Biochemist: The target is a chemotaxis protein from Erysipelotrichaceae, possibly just one domain of it. Where does our nanobody sit?

Structural biologist: Mainly along a helix with acidic and hydrophobic side chains, and on a neighbouring loop and strand. All structures and outcomes here are computed, with no experimental check.

Biochemist: Both chains are numbered sequentially, without an antibody scheme. The target is MATITTNKTKQVVMRNRIDVDGVPCKFQEYTINSDDPAKFNKSEWEADEAAKQLYKENRVAIRTAEAEFEDEVFALSEAMEAEKRRS

The starting nanobody is QVQLVESGGGSVQAGGSLRLSCAASGSISDFYLVGWFRQAPGKEREGVAALSVIIGRAYYADSVKGRFTVSLDNAKNTVYLQMNSLKPEDTALYYCAAVERGSGSRLRDEHYAYWGQGTQVTVSA

A model of the two together, with the target as the first chain:
Amino acid sequence: MATITTNKTKQVVMRNRIDVDGVPCKFQEYTINSDDPAKFNKSEWEADEAAKQLYKENRVAIRTAEAEFEDEVFALSEAMEAEKRRS
Amino acid sequence: QVQLVESGGGSVQAGGSLRLSCAASGSISDFYLVGWFRQAPGKEREGVAALSVIIGRAYYADSVKGRFTVSLDNAKNTVYLQMNSLKPEDTALYYCAAVERGSGSRLRDEHYAYWGQGTQVTVSA
């Protein structure tokens, strides 16, 4: 008698746009795959050519926002890791 | 190139405490994460603790949670690992590591770019 098993997976994409005084500056995108959540992928880009200077002028605040968002992604990746270990 | 230098290792009896220091040649505030890793002979290197230097959040392996504390002293450009209630299983070569931007698990060594040479911690029964 054959043993039947299944392996279900999902992908979560988390995106953020960081604005300075209402002007778009930096974008972040993270992708988490349920089969290996600990190795989430990231992509990031500036809004336009002027955004590089805008980032430089507001470096501390923007780096803080970037890090806070990545920490949210990390928290989700941990939750998905814990879920995987229980299954 | 950034250099990281660990210090503070040594021998201690079980139940004792040690504080490890990690000094950087460049500014530690330019890093995203600073982490502590350890490797016992014949074992794979494992993550122990990490600190996001940007937001001040600490991350710990389950085996050390409640016993170890990671902290940053910006004025001294140094990250510390306070190790309390030490056990023989904590015996290992301890490494400081850092990365300027990272993604993924805070305690996975593949996400860290700069490494120190290590400092030995020995905990006797």

Each design is compared with the best so far, the reference. What do F31H, G104N and S105T do?

Structural biologist: Phe31 grazes target Arg63, Gly104 brushes target Ala38, Phe40 and Phe74, and Ser105 forms a backbone hydrogen bond with that Ala38. Predicted binding is weaker. No reliable pose emerges, so new contacts cannot be read.

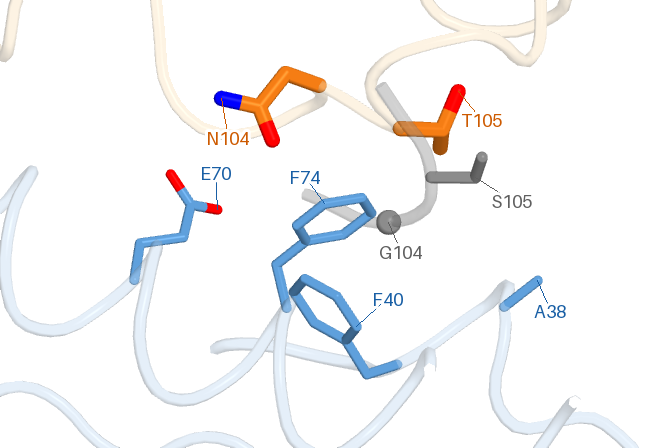
G104N and S105T on the reference pose near target Ala38, Phe40 and Phe74, with old side chains gray, new ones orange and target residues blue. Each close-up shows one of several predicted models, with close polar atoms joined by dashes; some don't hold up in repeat predictions, and the text doesn't count them.

Biochemist: And R101Y, R106M and R108E?

Structural biologist: Arg101 pairs with target Glu44 but lies near the like-charged Lys42. Arg106 bridges to the target's Glu70 and Asp71 and rests on its Phe74, while Arg108 meets its Ala38. The modelled interface deteriorates, leaving the placement uncertain. Removing three positive charges probably suits this acidic surface poorly.

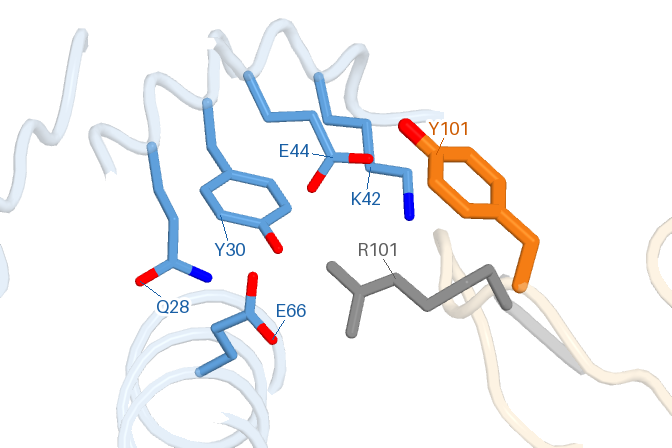
R101Y overlaid on the reference pose near target Lys42 and Glu44.

Biochemist: What about I55N, R108L and E110D?

Structural biologist: Ile55 lies against target Ala67 and Asp71, Arg108 against target Ala38, and Glu110 skims target Lys39. This is expected to be a weaker binder, with no settled pose. Asparagine may be too polar to replace isoleucine, though the changes are not separated.

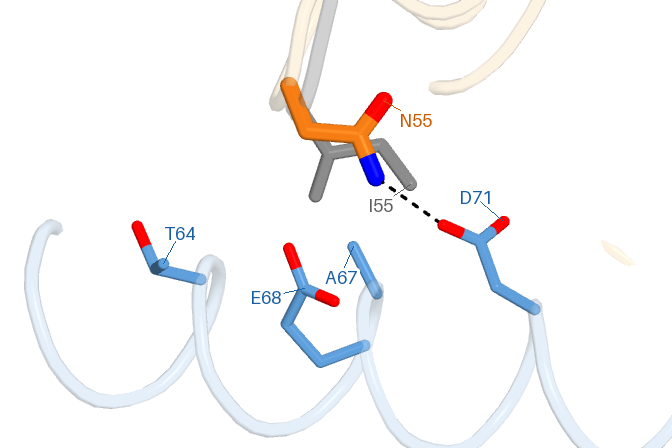
I55N near target Ala67 and Asp71.

Biochemist: S103Q alone?

Structural biologist: Ser103 only brushes target Phe40 and Glu70. The predicted effect is negative, and the pose becomes doubtful. Such light contacts hardly explain it.

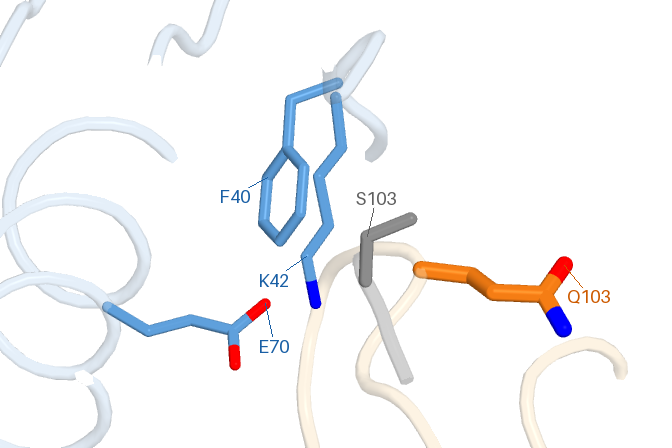
S103Q near target Phe40, Lys42 and Glu70.

Biochemist: S29Q with G104D and S105K?

Structural biologist: Ser29's backbone hydrogen-bonds to target Arg63, and Gly104 and Ser105 lie by the target's Ala38 loop. Binding is predicted to be weaker, with no dependable arrangement. Larger residues might disturb the turn in CDR3, the third binding loop.

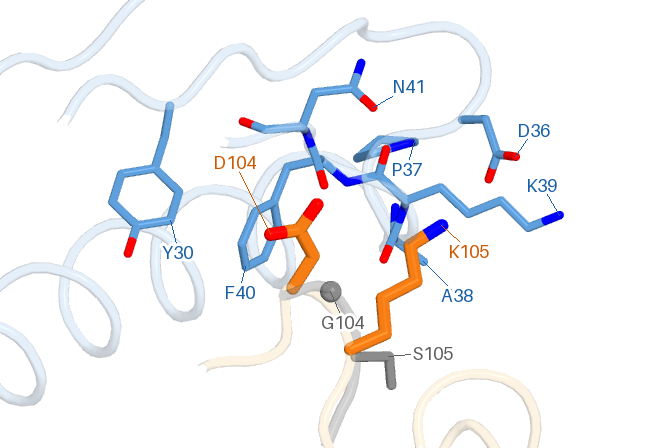
G104D and S105K on the reference pose beside target Ala38, Lys39 and Phe40.

Biochemist: How does I55Y fare?

Structural biologist: It replaces the isoleucine against target Ala67 and Asp71. The modelled interface deteriorates and has no clear pose. This spot may favor a compact, nonpolar side chain.

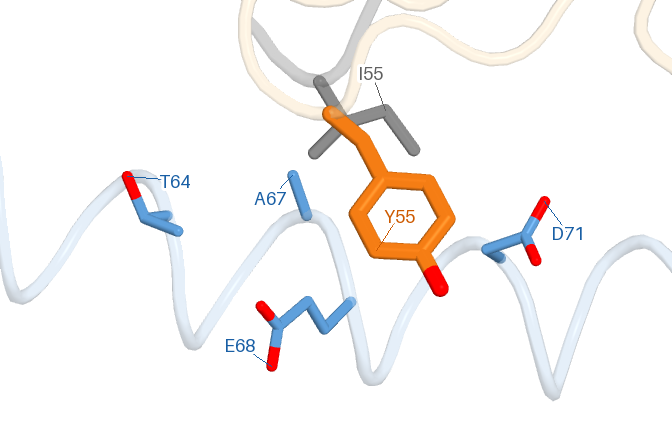
I55Y near target Ala67, Glu68 and Asp71.

Biochemist: D30W, R106G and R108F?

Structural biologist: Asp30 forms a salt bridge with target Arg59 and a backbone hydrogen bond to target Arg63. Arg106 holds the target's Glu70, Asp71 and Phe74, and Arg108 its Ala38. We expect a weaker binder. Its position is unresolved, plausibly because several charge pairs vanish together.

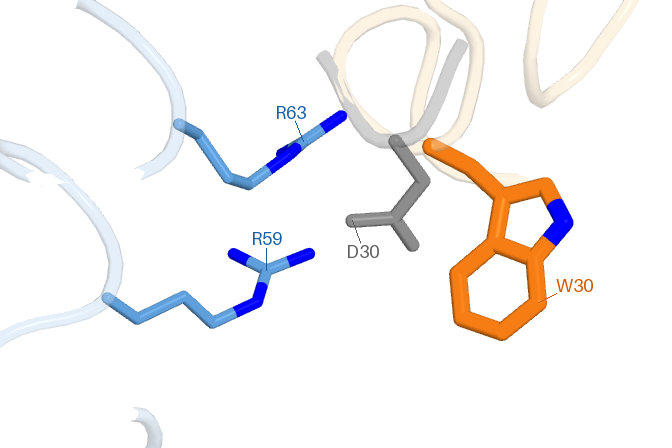
D30W on the reference pose near target Arg59 and Arg63.

Biochemist: Y32S, I55S and S105I?

Structural biologist: Tyr32 hydrogen-bonds to target Glu70 and, like Ile55, covers target Ala67. Ser105 has its backbone link to target Ala38. The predicted effect is negative, without a trustworthy pose. Two small serines probably leave the helix poorly covered.

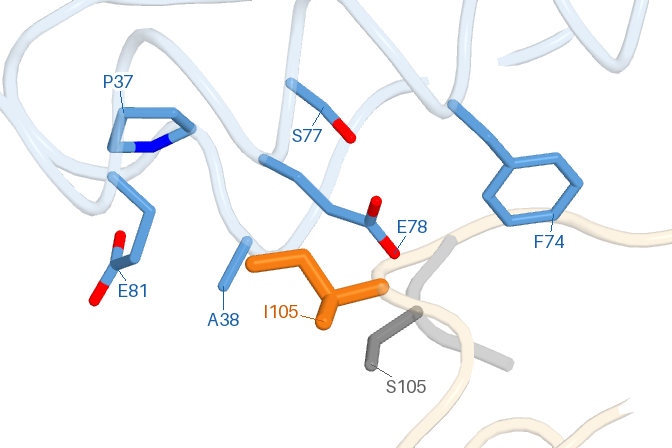
S105I near target Ala38, Phe74 and Ser77.

Biochemist: Suppose we make F31W, Y32K and I54N.

Structural biologist: Phe31 grazes target Arg63, Tyr32 engages target Ala67 and Glu70, and Ile54 leans on that Arg63 and Ala67. Predicted binding is weaker, and no placement is convincing. Lost nonpolar packing is a possible cause.

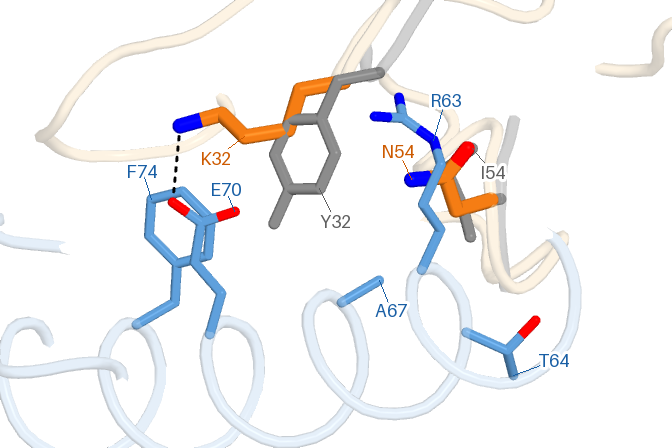
Y32K and I54N near target Arg63, Ala67 and Glu70.

Biochemist: S103R, G104W and S105Q?

Structural biologist: The old residues lightly touch target Phe40, Glu70 and Phe74, besides the backbone bond to target Ala38. The modelled interface deteriorates, with no firm pose. Three large side chains may crowd this turn.

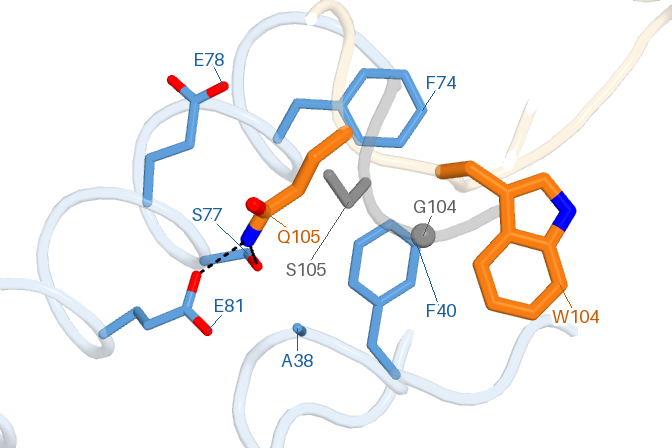
S105Q and G104W near target Ala38, Phe40 and Phe74.

Biochemist: L33F, R101D and S105G?

Structural biologist: Leu33 has no steady contact, Arg101 sits by target Glu44 and Lys42, and Ser105 bonds to target Ala38. The modelled interface improves, making this the reference. The nanobody shifts, and its Arg106 gains a salt bridge and packing with target Glu78, plus a hydrogen bond to the backbone of target Asp71. Ser29's hydrogen bond, Asp30's salt bridge and Tyr59's packing on target Phe74 go. Gly105 grazes that Phe74, while Phe33 and Asp101 touch nothing steadily, so the benefit may come from repositioning.

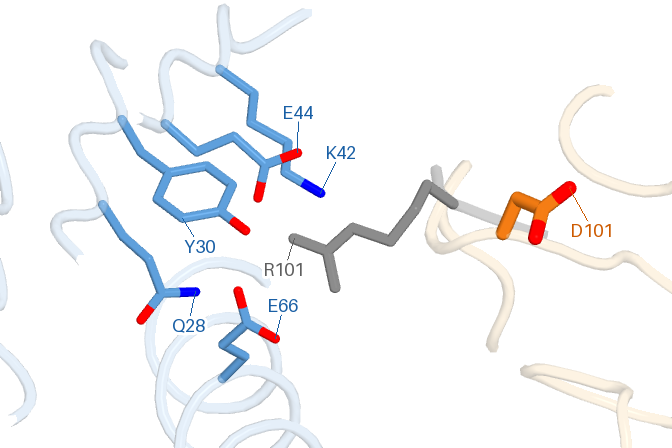
R101D near target Lys42 and Glu44.

Biochemist: From there, S52N?

Structural biologist: Ser52 has no lasting contact with the target. Predicted binding is much stronger, and this becomes the reference. Asn52 only brushes target Asp71, but the nanobody's Phe33 now packs on target Phe74 as its His111 lets go. The effect is probably indirect, through better seating of the two rings.

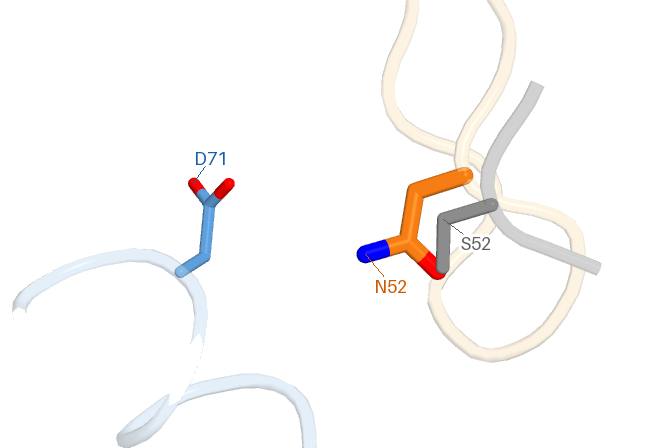
S52N near target Asp71.

Biochemist: F33L, N52K and S103K?

Structural biologist: Phe33 rests on target Phe74, Asn52 skims target Asp71, and Ser103 skims target Ala38, Phe40 and Phe74. The design is expected to be a weaker binder. Lys52 gains salt bridges with target Glu70 and Asp71, and Lys103 with target Glu44. However, the pose moves, Leu33 loses contact, and Ile54, Ile55 and Arg106 each lose an interaction with the helix. New charge pairs apparently cannot repay the lost fit.

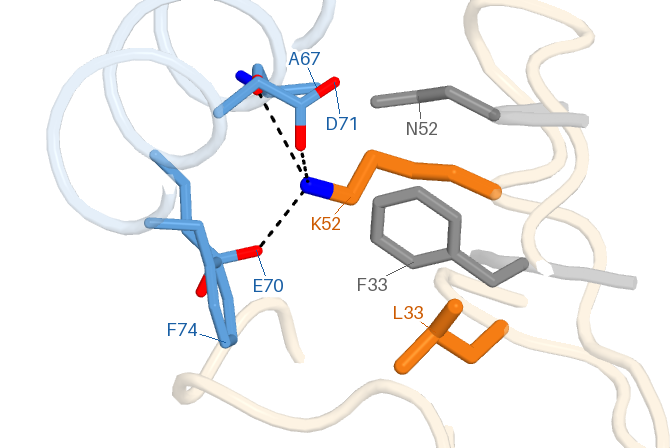
N52K and F33L near target Ala67, Glu70, Asp71 and Phe74.

Biochemist: What happens with R106K?

Structural biologist: Arg106 bridges target Asp71 and Glu78, bonds to that aspartate's backbone, and lies across target Phe74 and Ala75. The predicted effect is strongly negative. Lysine keeps Phe74 and the Glu78 salt bridge but loses Asp71, as does the packing from the nanobody's Tyr59. Arginine's broad guanidinium group can probably serve several partners where a single amine cannot.

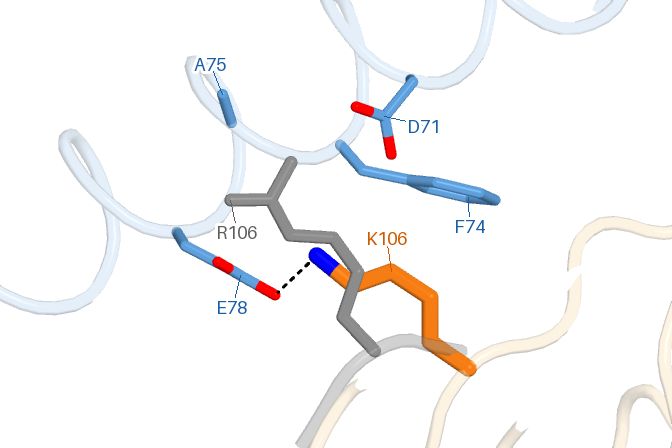
R106K near target Asp71, Phe74, Ala75 and Glu78.

Biochemist: R57T, G102L and R108W?

Structural biologist: Arg57 pairs with target Glu68 and Asp71, and Gly102 grazes target Phe40 and Phe74. Arg108 now rests on target Glu78 and pairs with target Glu81. The modelled interface deteriorates sharply, leaving no credible pose. Lost salt bridges and added bulk could both contribute.

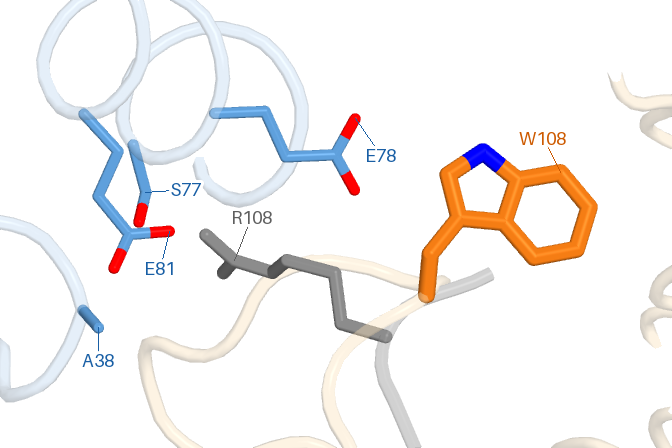
R108W on the reference pose near target Ser77, Glu78 and Glu81.

Biochemist: V53L, R57K and H111S?

Structural biologist: Val53 has no steady partner, Arg57 pairs with target Glu68 and Asp71, and His111 grazes target Ala38. This is expected to be a stronger binder and becomes the reference. Lys57 keeps only the Asp71 salt bridge, and Leu53 and Ser111 make no stable contact, so the contacts leave the gain unexplained.

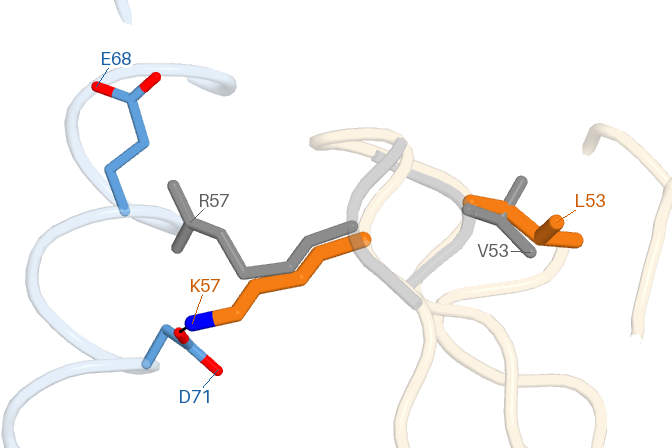
R57K and V53L near target Glu68 and Asp71.

Biochemist: And R106L?

Structural biologist: Arg106 still spans target Asp71, Phe74, Ala75 and Glu78. Predicted binding is weaker. Leucine packs on Phe74 and Glu78 but cannot form salt bridges, and the nanobody's Arg108 loses target Ser77 and Glu81. As with lysine, keeping part of arginine's role seems insufficient.

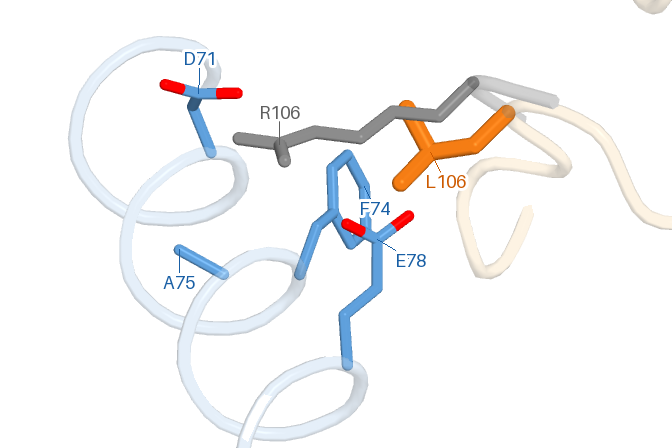
R106L near target Asp71, Phe74, Ala75 and Glu78.

Biochemist: F33W?

Structural biologist: Phe33 sits against target Phe74. The predicted effect is negative, and large. Tryptophan scarcely reaches that ring, and the nanobody's Tyr32, Tyr59 and Arg106 each lose some packing. The bigger indole probably disrupts a snug cluster.

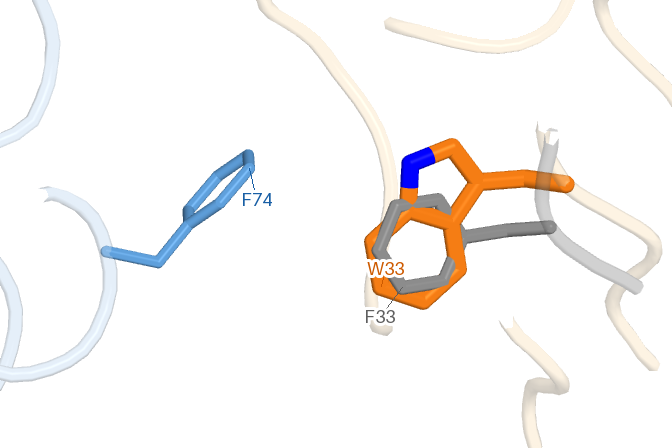
F33W near target Phe74.

Biochemist: F31L, G56D and V99A?

Structural biologist: None of the three contacts the target steadily. Predicted binding is essentially unchanged, so the reference stays. The new residues make no steady contact either, which may explain the tolerance, although Arg106 loses its packing on target Glu78.

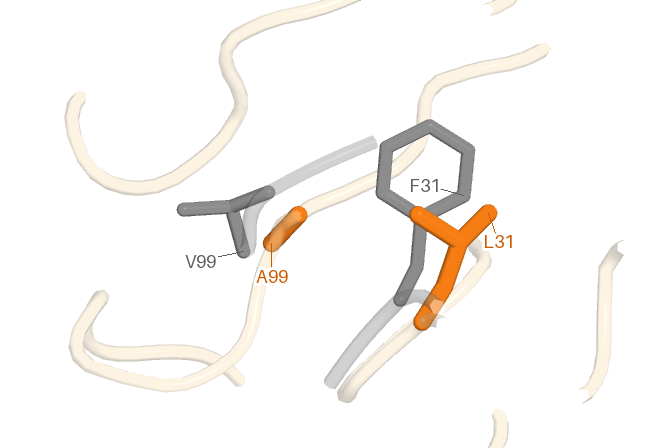
F31L and V99A, with no target residue close enough to draw.

Biochemist: Which design is best overall?

Structural biologist: The one carrying L33F, S52N, V53L, R57K, R101D, S105G and H111S. Its modelled interface is confident, and predicted binding is far stronger than at the start. Its sequence is QVQLVESGGGSVQAGGSLRLSCAASGSISDFYFVGWFRQAPGKEREGVAALNLIIGKAYYADSVKGRFTVSLDNAKNTVYLQMNSLKPEDTALYYCAAVEDGSGGRLRDESYAYWGQGTQVTVSA

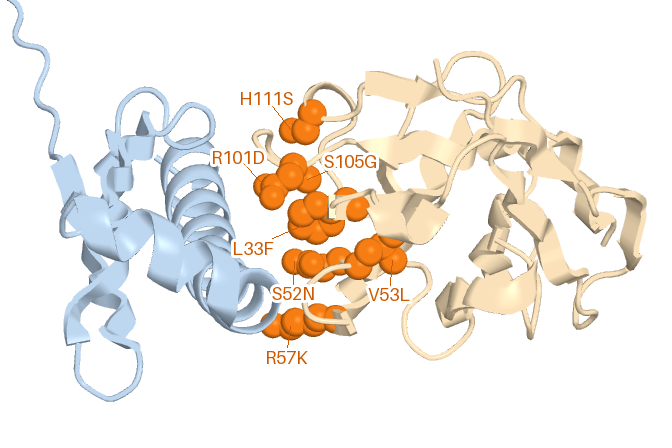
The final complex, target pale blue and nanobody pale orange, with side chains that differ from the start as orange spheres.

Biochemist: So what does this target want?

Structural biologist: The predictions favor positive charges along its acidic helix, above all the nanobody's Arg106 between target Asp71 and Glu78. Lys57 also pairs with target Asp71, which Tyr59 hydrogen-bonds, and Arg108 reaches target Ser77 and Glu81. In the final model, Asp101 complements target Arg63.

They also favor closely fitted packing: Phe33 and Tyr32 on target Phe74, the tyrosine also bonding to target Glu70, and Ile54 and Ile55 over target Ala67. Asn52 seems to support that fit indirectly. They argue against replacing Arg106, even with lysine, and against tryptophan at 33, tyrosine at 55, larger residues at 103 to 105, or extra salt bridges gained at the cost of packing.